Researcher: The target is an acyl carrier protein from Comamonadaceae: MTDDPLIPWLRSELARLLDVPTDRIAADTQILELGLDSLAAVRLCGTISEKVGFDVDPMLVFDFPTIDEMVTHLRGLASATEPNA

The starting antibody Fv, numbered sequentially along each chain, is: VH: DVQLQESGPSLVKPSQTLSLTCSVTGDSISNDIWSWIRKFPGNRLEYMGYVFDDEVKYYNPSLKSRISITRDTSKNQYYLDLNSVTTEDTATYYCANEKKAYWGQGTLVTVSA VL: DIVLTQSPATLSVTPGNSVSLSCRASQSISNKLHWYQQKSHESPRLLIKAASTRLSGIPSRFSGSGSGTDFTLSINSVETEDFGMYFCQQVYGSPRTFGGGTKLEIK

Modeller: All structures and outcomes here come from computed predictions, not from measurement.

Researcher: Would one anticipate the variant with heavy F52P and light R96N to bind less well than the starting baseline?

Modeller: Yes, far weaker binding is anticipated. In the baseline, heavy Phe52 rests against target Ser38, Leu39 and Val42, while light Arg96 forms a salt bridge with target Asp63. The variant gives up both the ring and the charge and cannot be placed reliably on the target. Either substitution could be responsible.

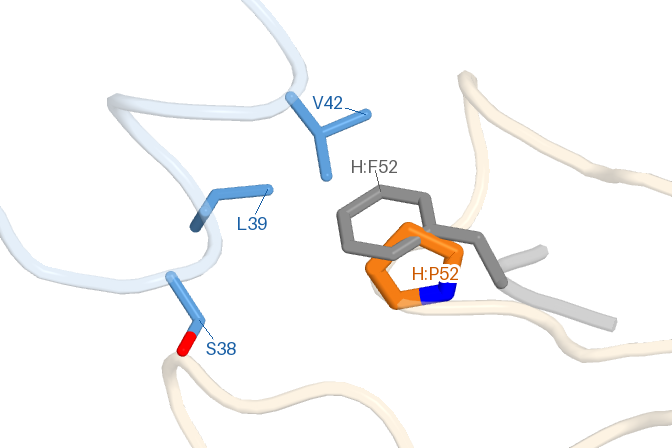
Heavy F52P is shown with the old side chain in gray, the new one in orange, and target Ser38, Leu39 and Val42 in blue. The close-ups each come from a single predicted structure, whose polar contacts are dashed; the text counts only contacts that most of the models share.

Researcher: Is heavy I33F neutral as far as binding goes?

Modeller: No, it's predicted to be beneficial, and it becomes the baseline. Isoleucine touches target Met59 and Phe62. Phenylalanine keeps those contacts and also reaches target Ser38, Val42 and Pro58, so the broad ring probably fills this mostly nonpolar patch better.

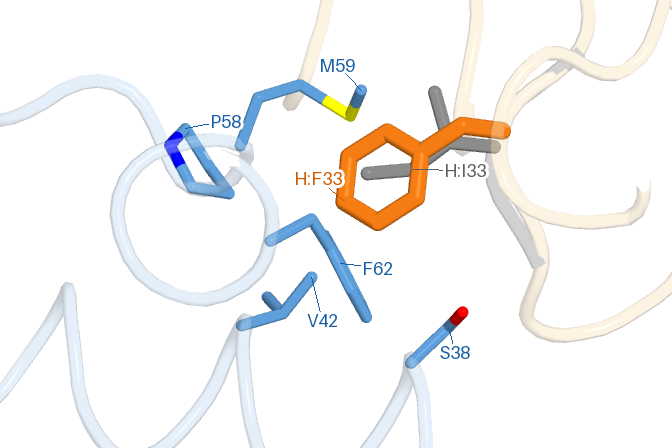
Heavy I33F appears with target Ser38, Val42, Pro58, Met59 and Phe62.

Researcher: Heavy F33V: good idea or bad idea for binding?

Modeller: Bad idea; predicted binding drops sharply. No dependable binding arrangement emerges. Valine is hydrophobic too, but presumably too short to span the patch from target Val42 to Phe62 as the ring does.

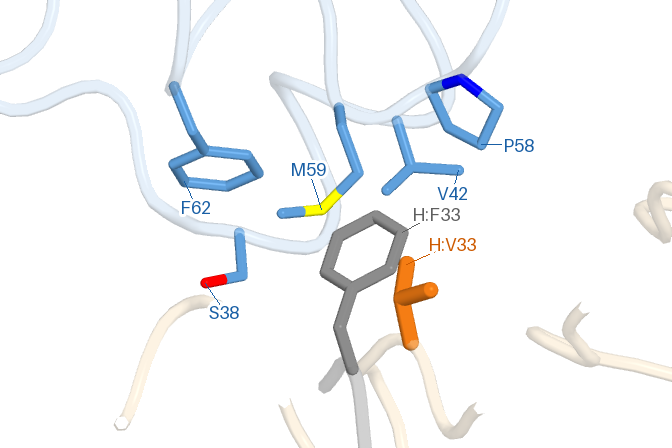
Heavy F33V is drawn beside target Ser38, Val42, Pro58, Met59 and Phe62.

Researcher: Categorise heavy F52V: affinity-enhancing, affinity-reducing or affinity-neutral.

Modeller: Affinity-reducing, by prediction. Valine retains target Val42 but loses Ser38 and Leu39. Nearby, heavy Phe33 parts from target Val42, and heavy Val56 from target Pro58. New hydrogen bonds to target Ser38, from heavy Lys99 and the heavy Asn31 backbone, apparently don't repay the lost packing.

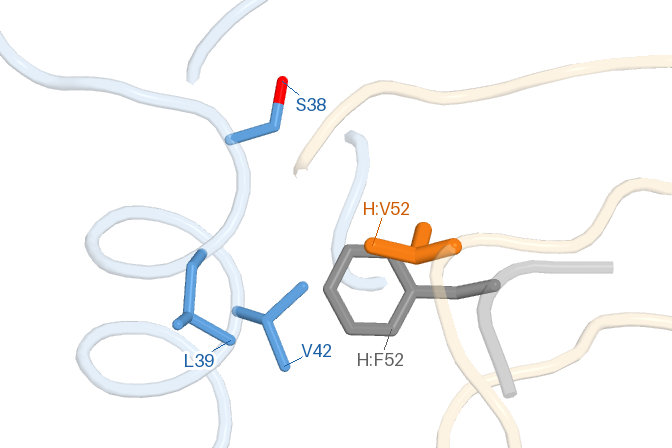
Heavy F52V appears with target Ser38, Leu39 and Val42.

Researcher: Is heavy F52Y worth synthesizing if my goal is tighter binding?

Modeller: No, it's expected to bind worse. Tyrosine still lies against target Ser38 and Val42 but no longer meets Leu39. Accommodating the added hydroxyl may shift the ring away from that leucine.

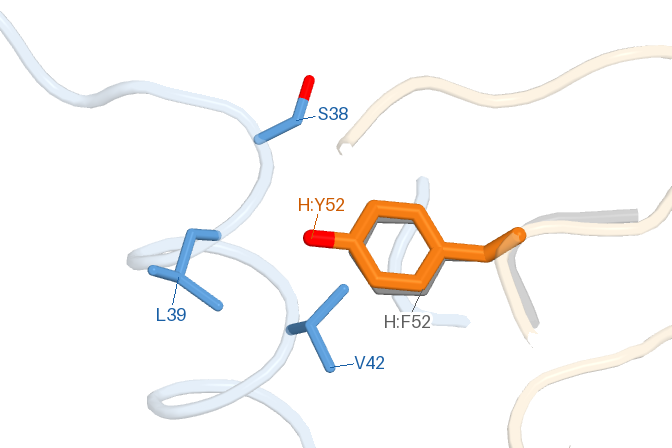
Heavy F52Y is shown beside target Ser38, Leu39 and Val42.

Researcher: Would swapping the baseline for the heavy N31V variant improve our hit?

Modeller: No, it's a predicted setback. Heavy Asn31, in CDR-H1, sits against target Leu39, whereas valine only grazes target Ser38. Its branched shape may keep it from the leucine despite its greater hydrophobicity.

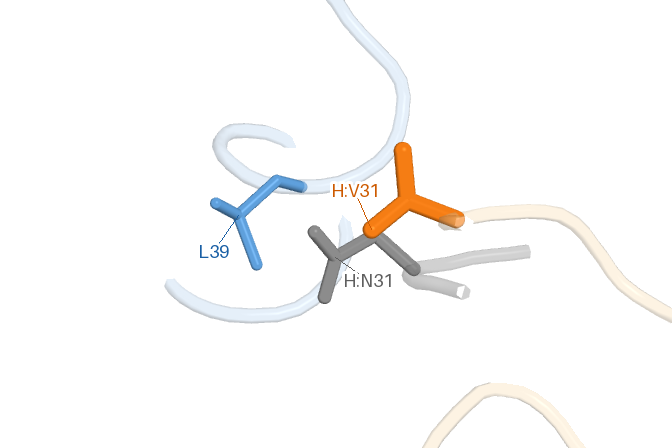
Heavy N31V appears with target Leu39.

Researcher: Would one anticipate weaker binding than the baseline from heavy F33Y with heavy Y50I?

Modeller: Yes, much weaker binding is anticipated. Heavy Tyr33 keeps most of the ring's contacts and hydrogen-bonds to the target Pro58 backbone, but loses target Ser38. Heavy Ile50 touches target Pro58 and Met59 yet cannot make the old tyrosine's hydrogen bond to target Asp57. New contacts from heavy Tyr58 to that aspartate and heavy Lys99 to target Ser38 don't rescue it. This step can't apportion the blame.

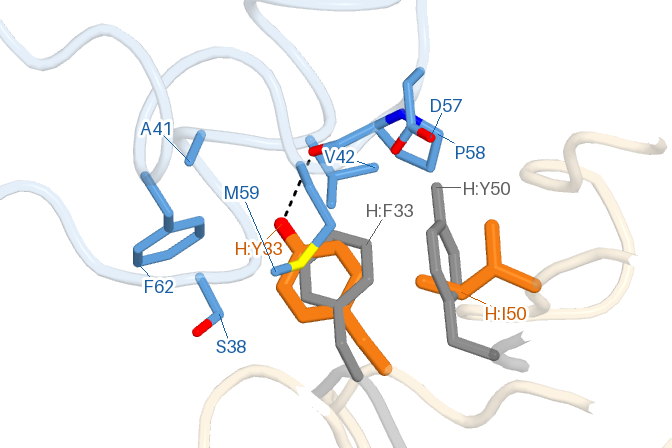
Heavy F33Y and Y50I appear with target Ser38, Ala41, Val42, Asp57, Pro58, Met59 and Phe62.

Researcher: Is heavy Y58N with light K32L a neutral change?

Modeller: No, it's modelled as detrimental. Light Lys32 forms a salt bridge with target Glu69 and a hydrogen bond to the target Asp63 backbone; leucine keeps only the packing against target Asp63 and Phe64. Heavy position 58 goes from no stable contact to brushing target Asp57. The lysine's loss looks the likelier cause, though it isn't isolated.

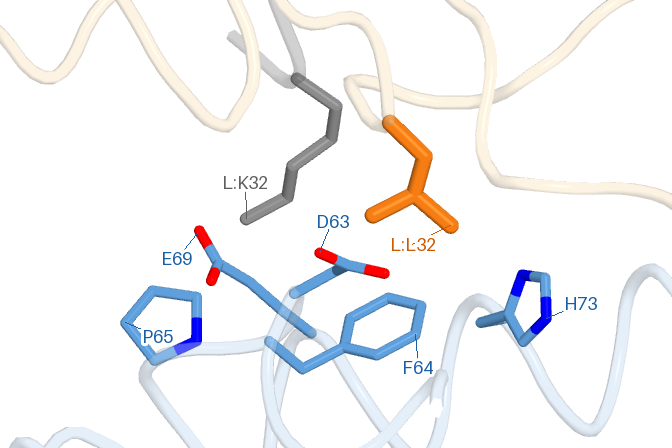
Light K32L is drawn with target Asp63, Phe64, Pro65, Glu69 and His73.

Researcher: How about heavy F33T: good idea or bad?

Modeller: Bad; computed binding falls steeply, and the antibody's placement becomes uncertain. Small, polar threonine seems a poor replacement for a ring lying across target Val42, Pro58, Met59 and Phe62.

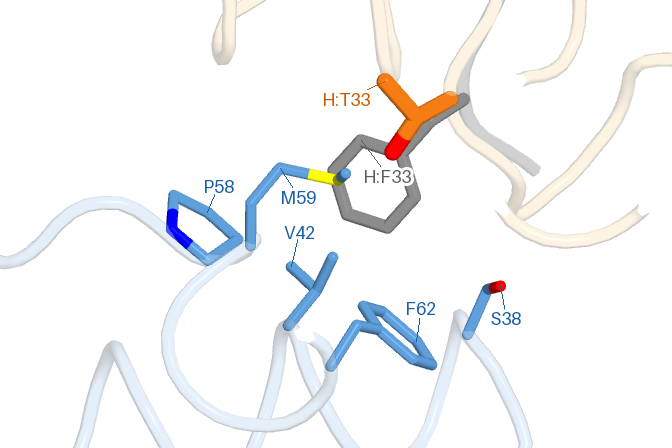
Heavy F33T, laid onto the earlier design's pose, appears with target Ser38, Val42, Pro58, Met59 and Phe62.

Researcher: Categorise heavy V56S with light V91Y: does it enhance affinity, reduce it or neither?

Modeller: It enhances predicted affinity, and both substitutions join the baseline. Heavy Ser56 keeps target Pro58 but releases Val42, while light Tyr91 touches target Asp63 as valine did. The gains lie elsewhere: heavy Tyr50 now meets target Pro58 and hydrogen-bonds to the target Met59 backbone, and heavy Asp53 forms a salt bridge with target Arg43. That suggests CDR-H2 settles more favorably, though neither substitution alone can be credited.

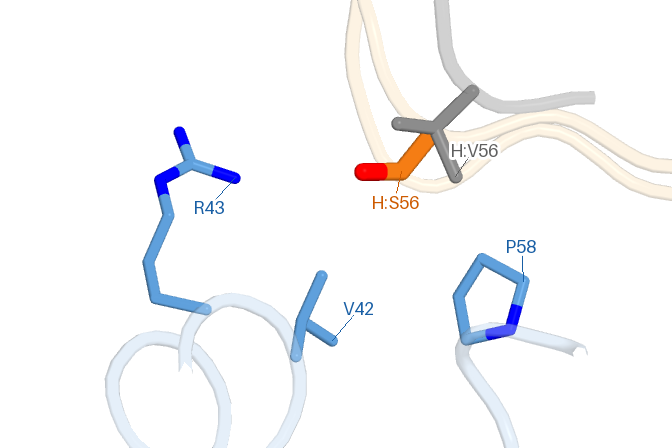
Heavy V56S appears with target Val42, Arg43 and Pro58.

Researcher: Is heavy S56E with light R96H worth making for tighter binding?

Modeller: No, it's predicted to bind far worse. Heavy Glu56 adds contact with target Val42, but light His96 scarcely reaches target Asp63, where arginine made a salt bridge. Heavy Tyr50 also loses its bond to the target Met59 backbone. Histidine, shorter and mostly uncharged, is a plausible culprit, although the glutamate may contribute.

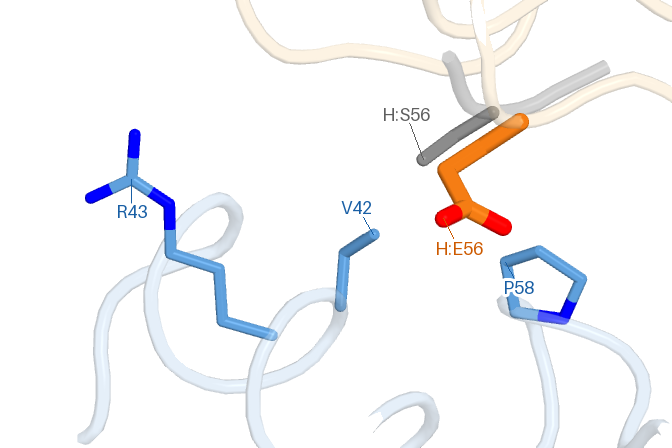
Heavy S56E is shown beside target Val42, Arg43 and Pro58.

Researcher: Would moving to heavy F52Y with heavy K99N improve our hit?

Modeller: No, it's a lateral change in the predictions, so the baseline stays. This time heavy Tyr52 keeps target Leu39, hydrogen-bonding to its backbone and to target Ser38. Heavy Asn99 gives up lysine's salt bridge with target Asp63 and only skims target Met59 and Phe62. Gains and losses may cancel, and tyrosine's fit seems to depend on its surroundings.

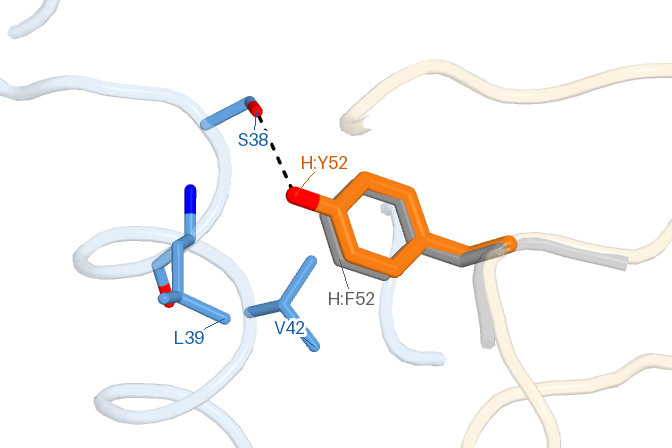
Heavy F52Y appears with target Ser38, Leu39 and Val42.

Researcher: Would one anticipate heavy E98L with heavy K99L to bind less well than the baseline?

Modeller: No; one would anticipate better binding, and both are carried forward. Heavy Leu99 keeps target Met59 and Phe62 while surrendering the salt bridge to target Asp63. Light Arg96 gains target Met59, and light Tyr92 loses target His73. Leucine may suit those nonpolar neighbours better than lysine does. Heavy position 98 has no lasting contact either way, but could help indirectly through the shape of CDR-H3.

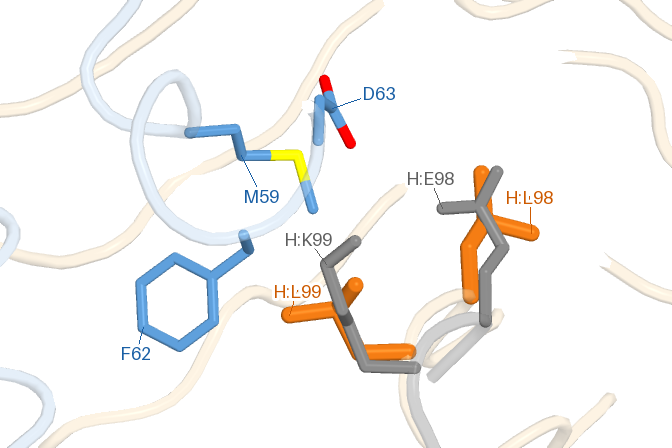
Heavy K99L and E98L are drawn with target Met59, Phe62 and Asp63.

Researcher: Is heavy F33Y with light Y91F neutral for binding?

Modeller: No, it's predicted to be strongly detrimental. Light Phe91 still touches target Asp63, and heavy Tyr33 keeps the ring's contacts while adding a hydrogen bond to the target Pro58 backbone. The contacts don't explain the drop. Both steps containing F33Y fare badly, hinting that its hydroxyl is costly to bury, but neither tests it alone.

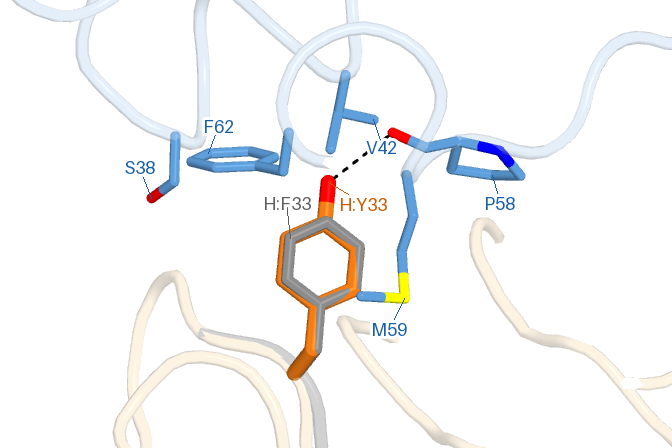
Heavy F33Y appears with target Ser38, Val42, Pro58, Met59 and Phe62.

Researcher: Heavy F33L with light I29V: good idea or bad?

Modeller: Bad idea; modelled binding drops a long way. Heavy Leu33 holds target Met59 and Phe62 but misses Val42 and Pro58, much like the original isoleucine. Light position 29 has no consistent target contact before or after, so the lost reach is the likelier explanation.

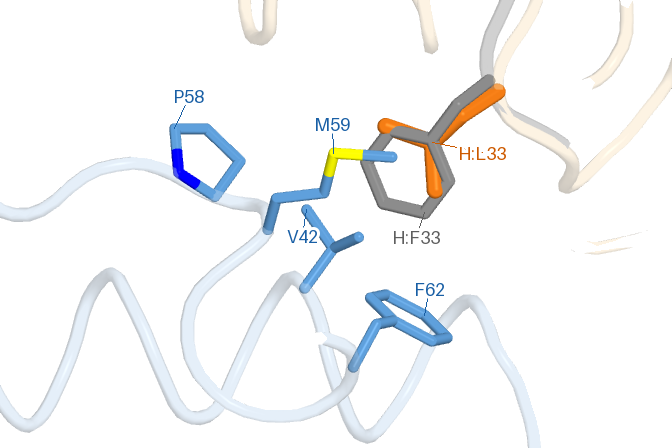
Heavy F33L is shown with target Val42, Pro58, Met59 and Phe62.

Researcher: Categorise heavy L99G with light S94T: enhancing, reducing or neutral?

Modeller: Affinity-reducing, as computed. Glycine has no side chain to replace leucine against target Met59 and Phe62, and heavy Tyr50 loses its bond to the target Met59 backbone. Light position 94 only brushes target Asp57 in either form, which points tentatively to the glycine.

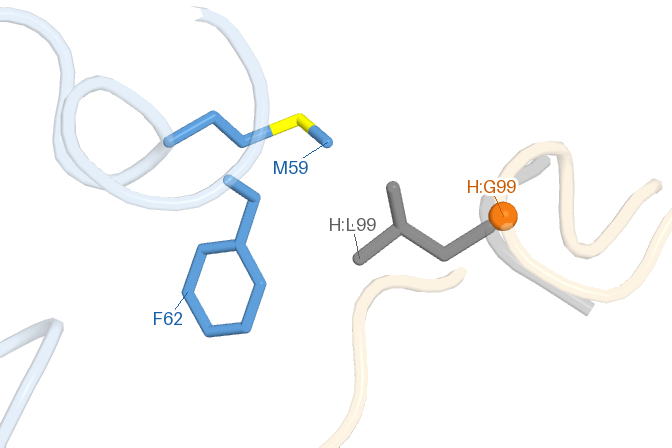
Heavy L99G appears with target Met59 and Phe62.

Researcher: Is heavy D53A worth synthesizing for tighter binding?

Modeller: No, weaker binding is expected. Heavy Asp53 pairs with target Arg43, whereas alanine makes no persistent contact. As the only substitution in this step, it suggests that the salt bridge is useful.

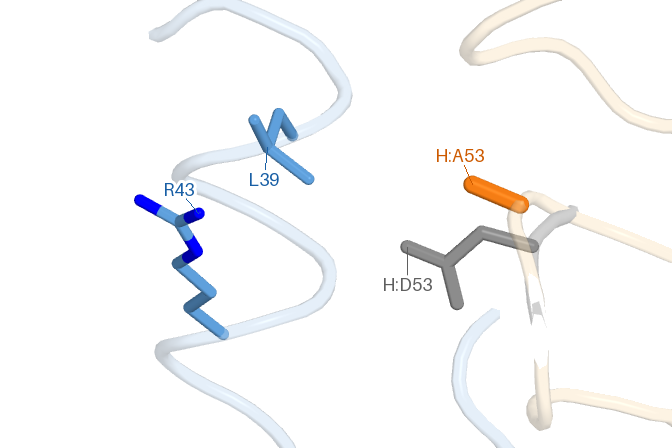
Heavy D53A is drawn beside target Leu39 and Arg43.

Researcher: Would swapping the baseline for heavy F52N with heavy L99Q improve our hit?

Modeller: No, it's a large predicted setback. Heavy Asn52 loses target Leu39 and only grazes Ser38 and Val42, while heavy Gln99 keeps target Met59 but loses Phe62. Heavy Tyr50's bond to the target Met59 backbone and heavy Ser56's contact with target Pro58 also vanish. Both substitutions put polar amides where hydrophobic side chains fitted, and either could account for the fall.

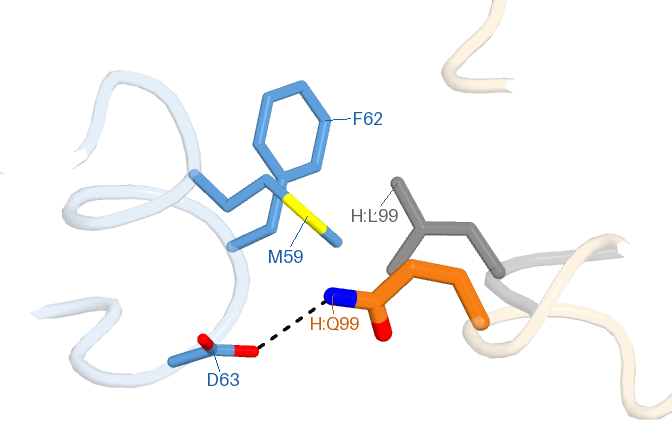
Heavy L99Q appears with target Met59, Phe62 and Asp63.

Researcher: Which design is best overall?

Modeller: The one carrying heavy I33F, V56S, E98L and K99L with light V91Y. It is predicted to bind far better than the start, with a confidently modelled interface: VH: DVQLQESGPSLVKPSQTLSLTCSVTGDSISNDFWSWIRKFPGNRLEYMGYVFDDESKYYNPSLKSRISITRDTSKNQYYLDLNSVTTEDTATYYCANLLKAYWGQGTLVTVSA VL: DIVLTQSPATLSVTPGNSVSLSCRASQSISNKLHWYQQKSHESPRLLIKAASTRLSGIPSRFSGSGSGTDFTLSINSVETEDFGMYFCQQYYGSPRTFGGGTKLEIK

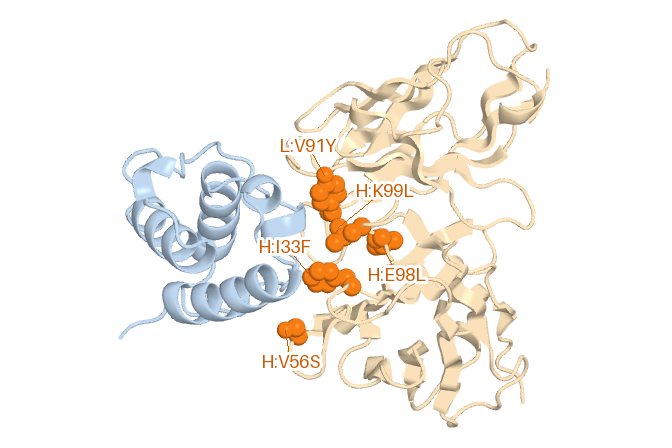
The whole final complex shows the target in pale blue and the binder in pale orange, with side chains that differ from the start as orange spheres.

Researcher: What does this target want from a binder?

Modeller: The predictions favor a hydrophobic centre. Heavy position 33 does best with phenylalanine, spanning target Val42, Pro58, Met59 and Phe62. Another phenylalanine at heavy 52 covers target Ser38, Leu39 and Val42, and leucine at heavy 99 lies against target Met59 and Phe62.

Around that centre they favor complementary charges: heavy Asp53 for target Arg43, light Lys32 for target Glu69, and light Arg96 for target Asp63. Heavy Tyr50 adds hydrogen bonds to target Asp57 and the Met59 backbone, heavy Ser56 bonds to target Arg43, and light Tyr91 and Tyr92 rest on target Asp63 and Phe64 respectively. Support is clearest for heavy Phe33, Phe52 and Asp53, where single substitutions isolate the effect; the rest relies on paired substitutions or contacts alone.

They disfavor smaller side chains at heavy 33 or 52, valine at heavy 31, and variants that remove those surrounding charges. They also caution against tyrosine in place of either central phenylalanine: even when it adds hydrogen bonds, no variant carrying it improves predicted binding.